# Substitutions in a nanobody modelled against ribonuclease H

The starting design is a 121-residue nanobody, placed with all three CDR loops and part of its framework against a largely helical patch of a ribonuclease H from the bacterial candidate phyla.

Target sequence: MEKPSVTTPKNDNVVVGDTTVSGEVIIYADGGSRGNPGQSASGFVIKDADDRVLFKGGEYVGITTNNQAEYQAVKLALEKALELGAKKVKLRLDSLLVVNQLNGSYKIRNRDLWSIHMFIKDLIGRFESFSVSHVRREFNKEADAMVNKILDEHDG

Starting nanobody: QVQLVESGGGLVQAGGSLRLSCAASGRTFSAIQYGWFRQAPGKEREFVAVVDWDGVDADYAHSVKGRFTISRDNAKNTVYLQMNSLKPEDTAVYYCAVEIKYSRRGSLLYWGQGTQVTVSS

Predicted complex (target, then binder):
């Protein structure tokens, strides 16, 4: 079964905190594929300033690349953060390439990423503050777990 | 410090053409790319087209590919959207946008005020 959005099970989709207290969220996002290109999924976890999980989500992306899935994960996470009423976002990714592309340090040579990148920049501008930083893969495990869960659940 | 002024919108019959212009001024020397977005009533703003800062490479939303062409005149610091074979579903306010690098580790989109395009059937 293919799902274009986050799952509905309690432990995967339940908002557990109240972001209105501080308005700040920390987002961990990841994308992955089985093959590059291959079966791909996007996953993310949104936490409040006290490290409590507010939301876990993701979606199956189809046959595409790791880089495309990583960008899709950022898009989905930022859309959810806006829906939750977040005002300040700290985005954490384990891809240094994507971090540097999102912060403007790298030019994006792959034309296939330009439209989603522009879309993400529009979303970023809607927050009061935004930063993106690199984290090591072992510190991005929850987002990675969502990716693997979605790929494992996909039987197509 | 960056200003974008769109023009060229209006009323046109289905199948017709319009050319939108976006004059950019101010601190545009660090522009990364320029784009057009649109927003129909009651809908979220959606991506339409993007062109690299030097006007060479472009990309498009699937719904407009083959009908719309984004271009840039570097001498006039102006971005264009040539819209052909217009359909009623193209009716929207069209916004010009530019991504500006403001520091070594950051960039933001700046927006114009928008220009209305109405396509009658």
């Amino acid at each position: 079964m293919e799902k274009p959005s986050v799952t509905t099970p309690k432990n995967d989709n339940v908002v557990v905190g109240d972001t209105t207290v501080s308005g700040e969220v920390i987002i961990y996002a990841d994308g992955g594929s089985r093959g590059n290109p291959g079966q791909s999924a996007s996953g993310f976890v949104i936490k409040d300033a006290d490290d409590r999980v507010l939301f876990k989500g993701g979606e199956y992306v189809g046959i595409t690349t790791n880089n495309q899935a990583e960008y899709q994960a950022v898009k989905l996470a930022l859309e959810k953060a806006l829906e939750l009423g977040a005002k300040k976002v700290k985005l954490r990714l384990d891809s240094l390439l994507v971090v540097n592309q999102l912060n403007g340090s790298y030019k994006i040579r792959n034309r296939d990423l330009w439209s989603i990148h522009m879309f993400i920049k529009d979303l970023i501008g809607r927050f009061e503050s935004f930063s993106v930083s690199h984290v090591r893969r072992e510190f991005n495990k929850e987002a990675d777990a969502m990716v693997n869960k979605i790929l494992d659940e996909h039987d197509g | 410090q960056v200003q974008l002024v769109e023009s060229g919108g209006g009323l046109v019959q289905a199948g017709g053409s319009l050319r939108l212009s976006c004059a950019a001024s101010g601190r545009t020397f660090s522009a990364i790319q320029y784009g057009w977005f649109r927003q129909a009533p009651g809908k979220e703003r959606e991506f339409v087209a993007v062109v690299d800062w030097d006007g060479v490479d472009a990309d498009y939303a699937h719904s407009v590919k083959g009908r719309f062409t984004i271009s840039r005149d570097n001498a006039k610091n102006t971005v264009y959207l040539q819209m052909n074979s217009l359909k009623p579903e193209d009716t929207a306010v069209y916004y010009c946008a530019v991504e500006i690098k403001y520091s070594r580790r950051g960039s933001l989109l700046y927006w114009g005020q928008g220009t209305q395009v109405t396509v009658s059937s």

Numbering runs sequentially along each chain and follows no antibody scheme. Nothing here is measured in a lab: every structure and every effect comes from computation.

The binder's F37, F47, V50 and L109 gather around the target's M118, while CDR2 lies against the target's W114. The binder's D57, E99 and R45 form salt bridges with the target's R111, K121 and D122, respectively, and CDR3 reaches the target's N103 to S105. Each step changes the parent, meaning the best design so far, and is compared with it.

## Step 1: R to F at position 105

The binder's R105, in CDR3, only grazes the target's N103. With phenylalanine there, predicted affinity is higher, and this design becomes the parent.

F105 makes the same marginal contact, so the contacts don't explain the gain. Removing a flexible, positively charged side chain may help the loop settle.

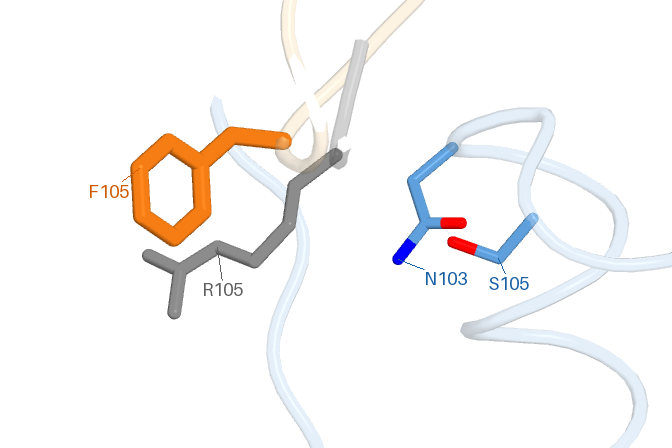
R to F at binder position 105 near the target's N103 and S105, with the old side chain gray, the new one orange and target residues blue. Throughout, dashed lines are the polar contacts of just the one model drawn; some don't hold up in repeat predictions, and the text doesn't count them.

## Step 2: D to Y at position 54

The binder's D54, in CDR2, has no consistent contact with the target. The tyrosine variant scores below the parent and is dropped.

Y54 finds no partner either. The cause may be indirect, since aspartate often stabilizes tight turns.

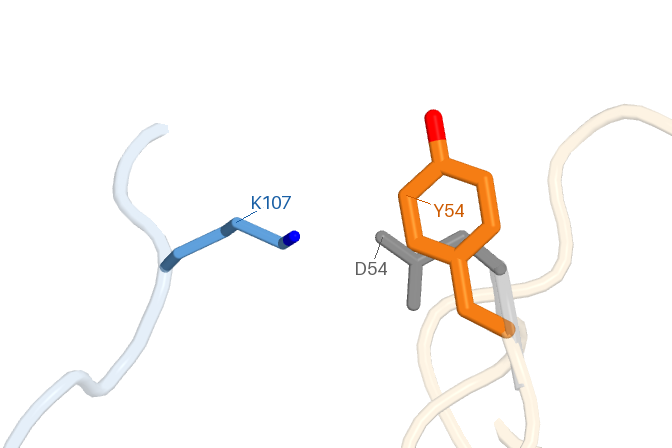
D to Y at binder position 54, with the target's K107.

## Step 3: G to V at position 35, D to E at position 52

The binder's G35, in CDR1, brushes the target's M118. Its D52, in CDR2, rests on the target's W114 and in this parent forms a salt bridge with the target's K107. The double substitution is expected to be a much weaker binder, so the parent stays.

V35 now meets W114, while E52 keeps the bridge and lies against K107 in place of W114. Both side chains are larger and may crowd the tryptophan's surroundings, but their effects can't be separated.

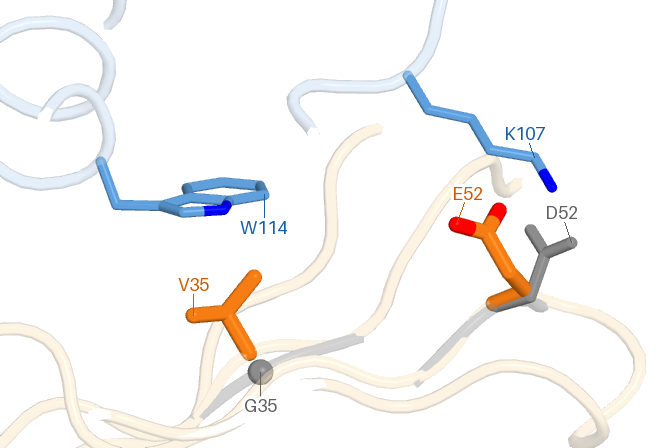
D to E at 52 and G to V at 35, with the target's K107 and W114 and the old binder laid onto the new pose.

## Step 4: G to A at position 35, L to N at position 109

This smaller change at the binder's G35 comes with one at its CDR3 residue L109, which lies against the target's M118, K121 and D122. The predicted effect is strongly negative, and neither is kept.

The model gives no reliable placement for the complex. Polar asparagine plausibly suits methionine and the carbon stem of lysine poorly, though A35 could also contribute.

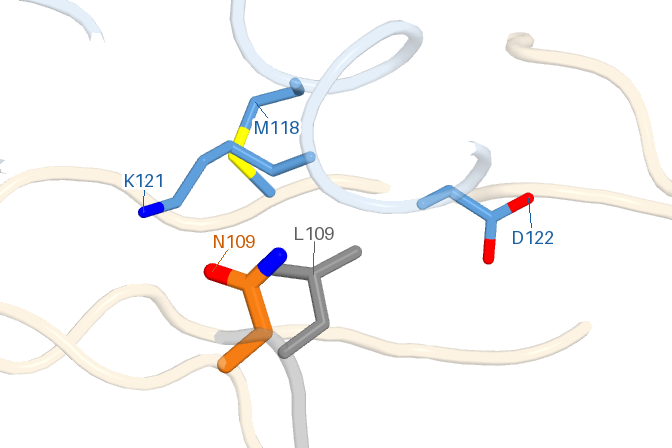
L to N at binder position 109, with the target's M118, K121 and D122.

## Step 5: S to L at position 103, F to W at position 105

In the binder's CDR3, S103 makes no lasting contact and F105 just reaches the target's N103. The variant comes out far behind in the prediction and is set aside.

Its binding geometry is uncertain. Two bulkier side chains might change the loop's shape, but the old contacts offer little explanation.

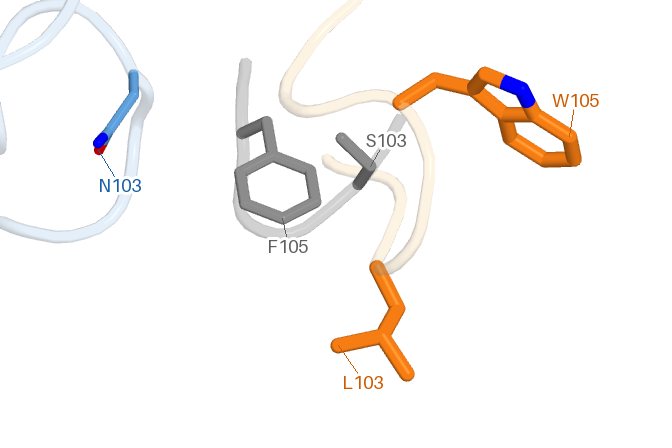
F to W at 105 and S to L at 103, laid onto the earlier pose with the target's N103.

## Step 6: V to I at position 50, S to Y at position 107

The binder's V50, in CDR2, sits against the target's W114 and M118. Its S107, in CDR3, makes both backbone and side-chain hydrogen bonds with the target's K121. Predicted affinity is much lower, and the parent is unchanged.

No dependable pose emerges. Tyrosine carries its hydroxyl much farther out than serine, so it probably can't reproduce that short link, and isoleucine may also crowd the core.

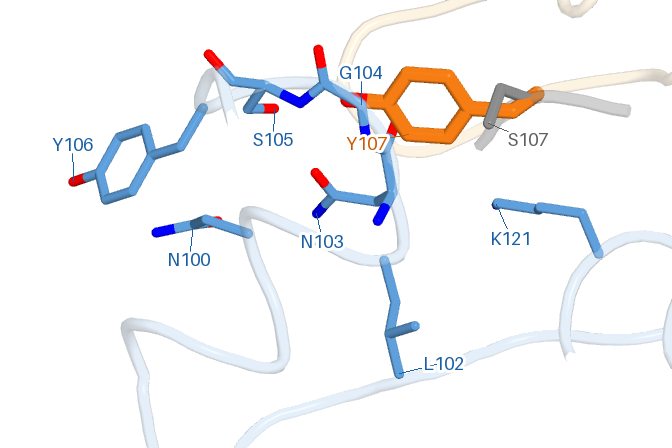
S to Y at binder position 107, laid onto the earlier pose with target residues including L102, N103 and K121.

## Step 7: R to L at position 104, S to Y at position 107

Here the replacement of the binder's S107, a partner of the target's K121, is paired with one at its R104, which skims the target's N103 and S105. This design scores far below the parent and is discarded.

Again the model can't place the binder with confidence. Y107 is common to both variants and is the natural suspect, although it is never tested alone.

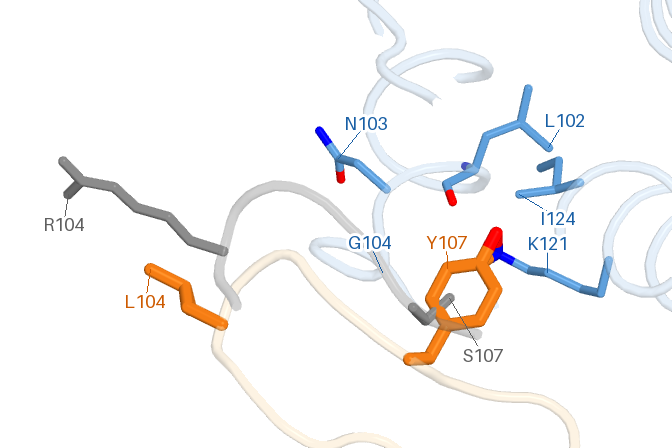
S to Y at 107 and R to L at 104, with target residues including N103, G104 and K121.

## Step 8: F to I at position 105, L to F at position 108

Both CDR3 residues are peripheral: the binder's F105 grazes the target's N103, and its L108 grazes the target's I124 and G125. Predicted affinity is about the same, so the parent is retained.

Neither new side chain holds a contact, and the backbone hydrogen bond from the binder's G106 to the target's N103 disappears. An aromatic ring at 105 seems dispensable, at least alongside F108.

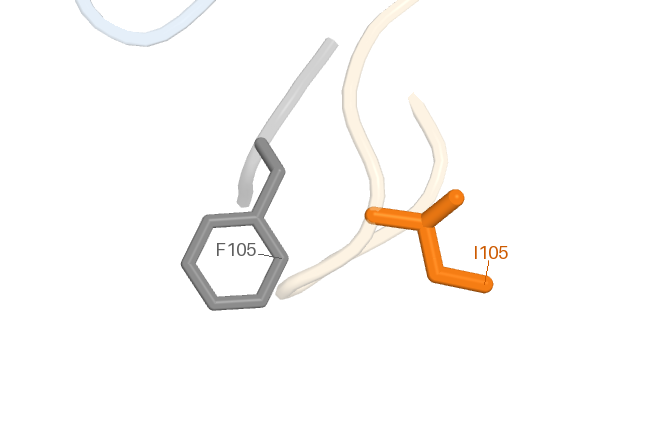
F to I at binder position 105, with the old binder laid onto the new pose and no target residue near enough to draw.

## Step 9: A to T at position 58

The binder's A58, in CDR2, hydrogen bonds through its backbone to the target's R111. With threonine, the design is expected to be a far weaker binder and is not kept.

T58 loses that bond, and the binder's neighboring D57 loses its packing and salt bridge with R111. In this parent, the branched side chain may shift the strand away from the arginine.

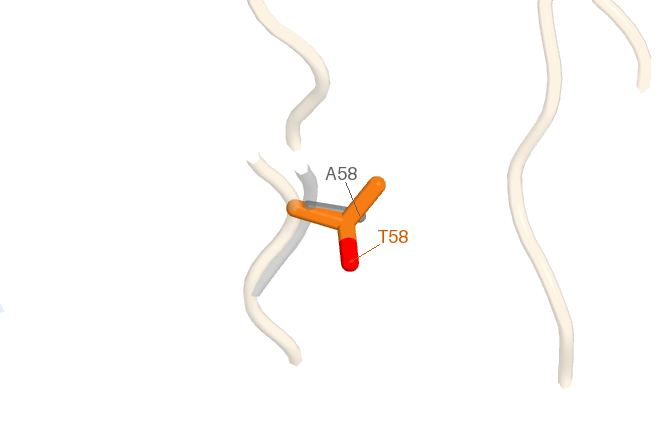
A to T at binder position 58, with the old binder laid onto the new pose and no target residue near enough to draw.

## Step 10: I to R at position 32, G to Y at position 35

In this parent's CDR1, I32 has no persistent contact and G35 lightly touches the target's M118. The pair has a large negative predicted effect and is dropped.

There is no trustworthy pose to inspect. All three variants that enlarge position 35 fare badly, suggesting limited room, but each carries a second substitution.

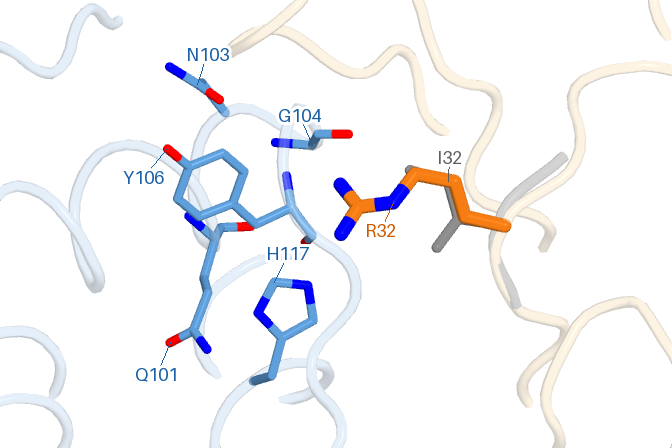
I to R at binder position 32, laid onto the earlier pose with target residues including N103, G104 and H117.

## Step 11: Q to A at position 33, A to T at position 58

The binder's Q33, in CDR1, leans on the target's M118, and its A58 has the backbone bond to the target's R111. Changing both comes out behind in the prediction, so the parent stands.

The loss is milder than with T58 alone. A33 makes no stable contact, but T58 keeps the backbone bond and the binder's D59 reaches R111. The binder's D52 moves off the target's W114 to lie against K107, which also pairs with the binder's D57. Shortening residue 33 may give CDR2 room to accommodate threonine.

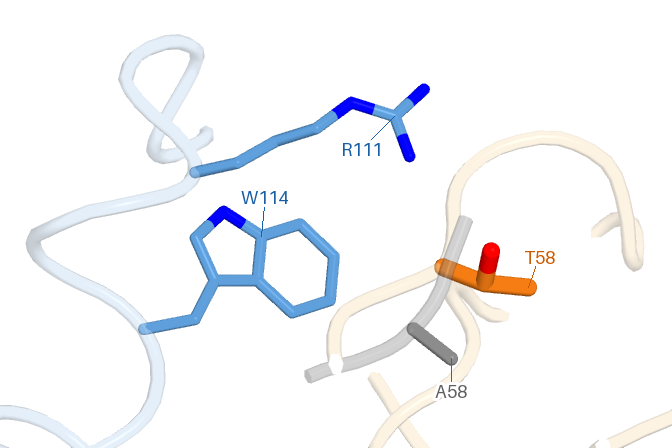
A to T at binder position 58, with the target's R111 and W114.

## Step 12: D to A at position 52, Y to E at position 110

The binder's D52 bridges to the target's K107 and rests on W114, while its Y110, in CDR3, has no regular partner. Predicted affinity is higher, and both substitutions enter the parent.

A52 gives up the salt bridge but stays on W114. The binder's W53 now lies against K107, and its D57 stops packing against R111. A small nonpolar group plausibly suits the tryptophan ring better than a carboxylate, which is costly to strip of water. E110 makes no steady contact, but could still share the credit.

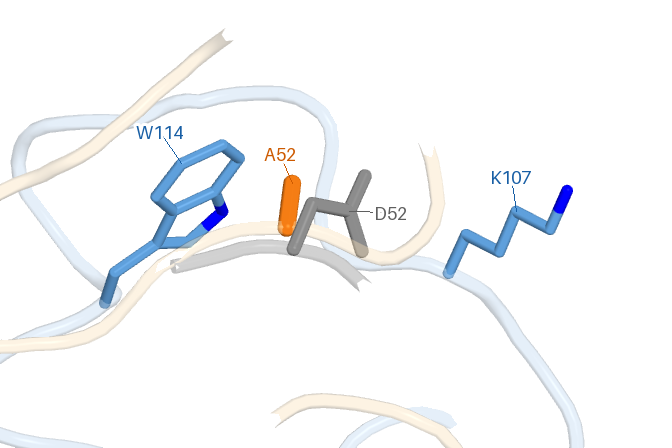
D to A at binder position 52, with the target's K107 and W114.

## Step 13: Q to A at position 33, A to T at position 58

The pair from step 11 is now made alongside A52 and E110. In this parent, the binder's Q33 only brushes the target's H117 and M118, and its A58 brushes R111 and W114. The variant scores above the parent and replaces it.

A33 settles against W114, while T58 has only slight contact with R111. The binder's I32 gains the target's G104, and its D59 hydrogen bonds to the backbone of the target's S115. The binder's D57 shifts its packing from W114 to R111, and its L109 leaves M118. Alanines at both 33 and 52 may let the tryptophan nest more closely, which would explain why the pair's effect depends on the parent.

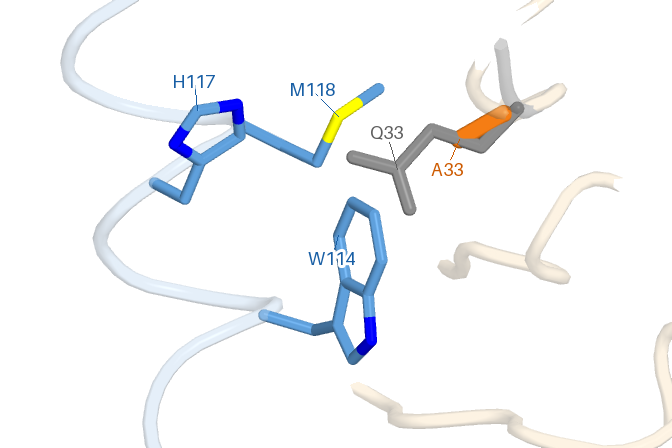
Q to A at binder position 33, with the target's W114, H117 and M118.

## Step 14: E to D at position 99

The binder's E99, in CDR3, lies against the target's H117 and K121, hydrogen bonding to the first and forming a salt bridge with the second. Aspartate makes predicted affinity much lower and is not adopted.

D99 keeps both polar links but loses the packing. Charge alone appears insufficient, and glutamate's extra methylene probably supplies useful reach and surface.

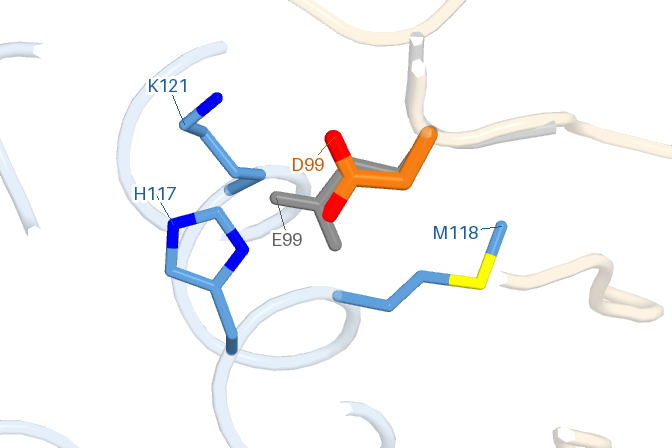
E to D at binder position 99, with the target's H117, M118 and K121 and the old binder laid onto the new pose.

## Step 15: A to R at position 52

The binder's A52 sits against the target's W114. The arginine variant falls far behind in the prediction, leaving the parent in place.

R52 still touches W114, and the binder's D57 and L109 regain the target's W114 and M118, respectively. However, the binder's I32, A33 and W53 lose their packing on the target's G104, W114 and K107. A long cation near K107 likely disturbs the close fit that alanine permits.

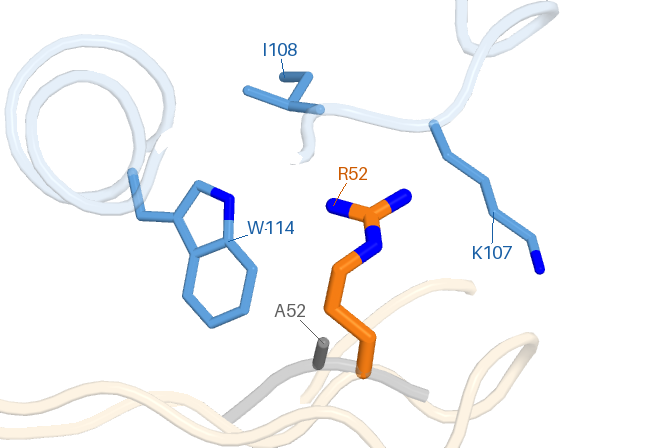
A to R at binder position 52, with the target's K107, I108 and W114.

## Step 16: V to R at position 50

The binder's V50 contacts the target's W114 and M118. The predicted effect of arginine is sharply negative, and valine stays.

The model finds no convincing arrangement for the complex. A large charged group probably fits badly between these hydrophobic side chains.

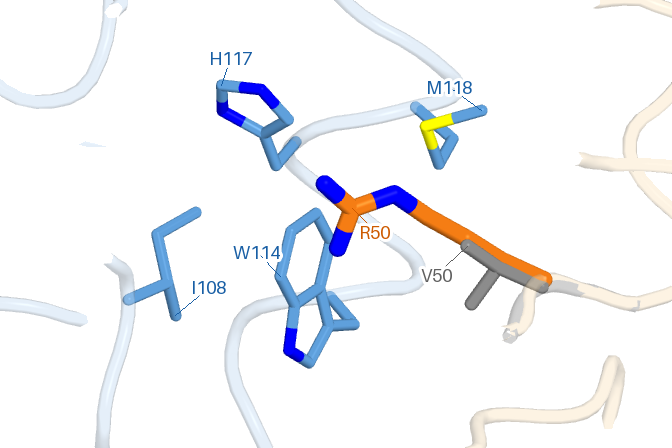
V to R at binder position 50, laid onto the earlier pose with the target's I108, W114, H117 and M118.

## Step 17: E to N at position 99

This substitution both shortens and neutralizes the binder's E99, the partner of the target's H117 and K121. The variant is expected to be a much weaker binder and is not carried forward.

N99 only skims the target's H117, M118 and K121. The binder's I32 and W53 lose their packing, and its D57 loses the salt bridge to the target's R111. New contacts from the binder's R45, T58 and D59 evidently don't compensate. As with aspartate, the side chain seems too short, and here it also lacks a charge to pair with lysine.

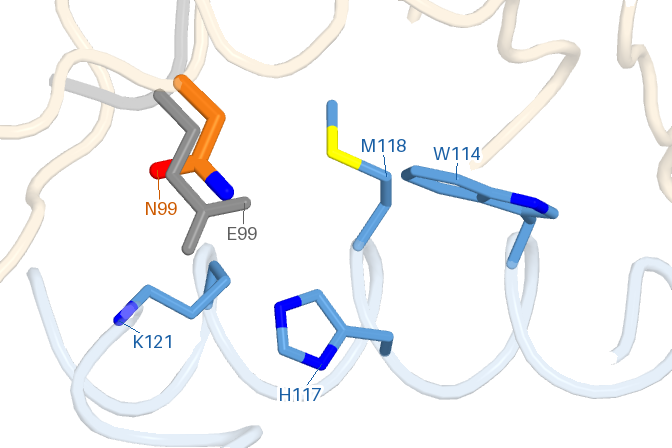
E to N at binder position 99, with the target's W114, H117, M118 and K121.

## The resulting design

The best design overall comes from step 13. It carries Q to A at position 33, D to A at 52, A to T at 58, R to F at 105 and Y to E at 110. Its interface is modelled with confidence, and its predicted affinity is much higher than the starting design's.

Final nanobody: QVQLVESGGGLVQAGGSLRLSCAASGRTFSAIAYGWFRQAPGKEREFVAVVAWDGVDTDYAHSVKGRFTISRDNAKNTVYLQMNSLKPEDTAVYYCAVEIKYSRFGSLLEWGQGTQVTVSS

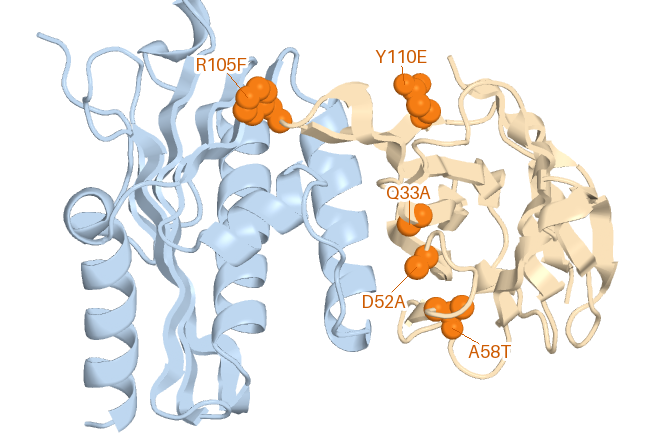
The whole final complex, with the target pale blue, the binder pale orange and side chains that differ from the start as orange spheres.

## What the predictions favor against this target

The predictions favor compact nonpolar side chains around the target's W114 and M118. The binder's I32, A33, V50 and A52 meet the tryptophan, while its F37, F47 and V50 cover the methionine. Arginine at 50 or 52 is strongly disfavored, and glycine is the safest choice at 35.

Around that core, the modelled interface uses well-placed polar partners. The clearest is glutamate at binder position 99, which seems to need its full length to engage the target's H117 and K121. The binder's D57 pairs with the target's R111, D59 with S115, R45 with D122 and E44 with R126, though none of these binder positions is varied. In CDR3, small S107 and nonpolar L109 are worth keeping beside the target's K121, on the evidence of double substitutions.

Avoid adding bulk near W114 or shortening E99, and judge neighboring positions together: A33 with T58 is favored only once A52 and E110 are present.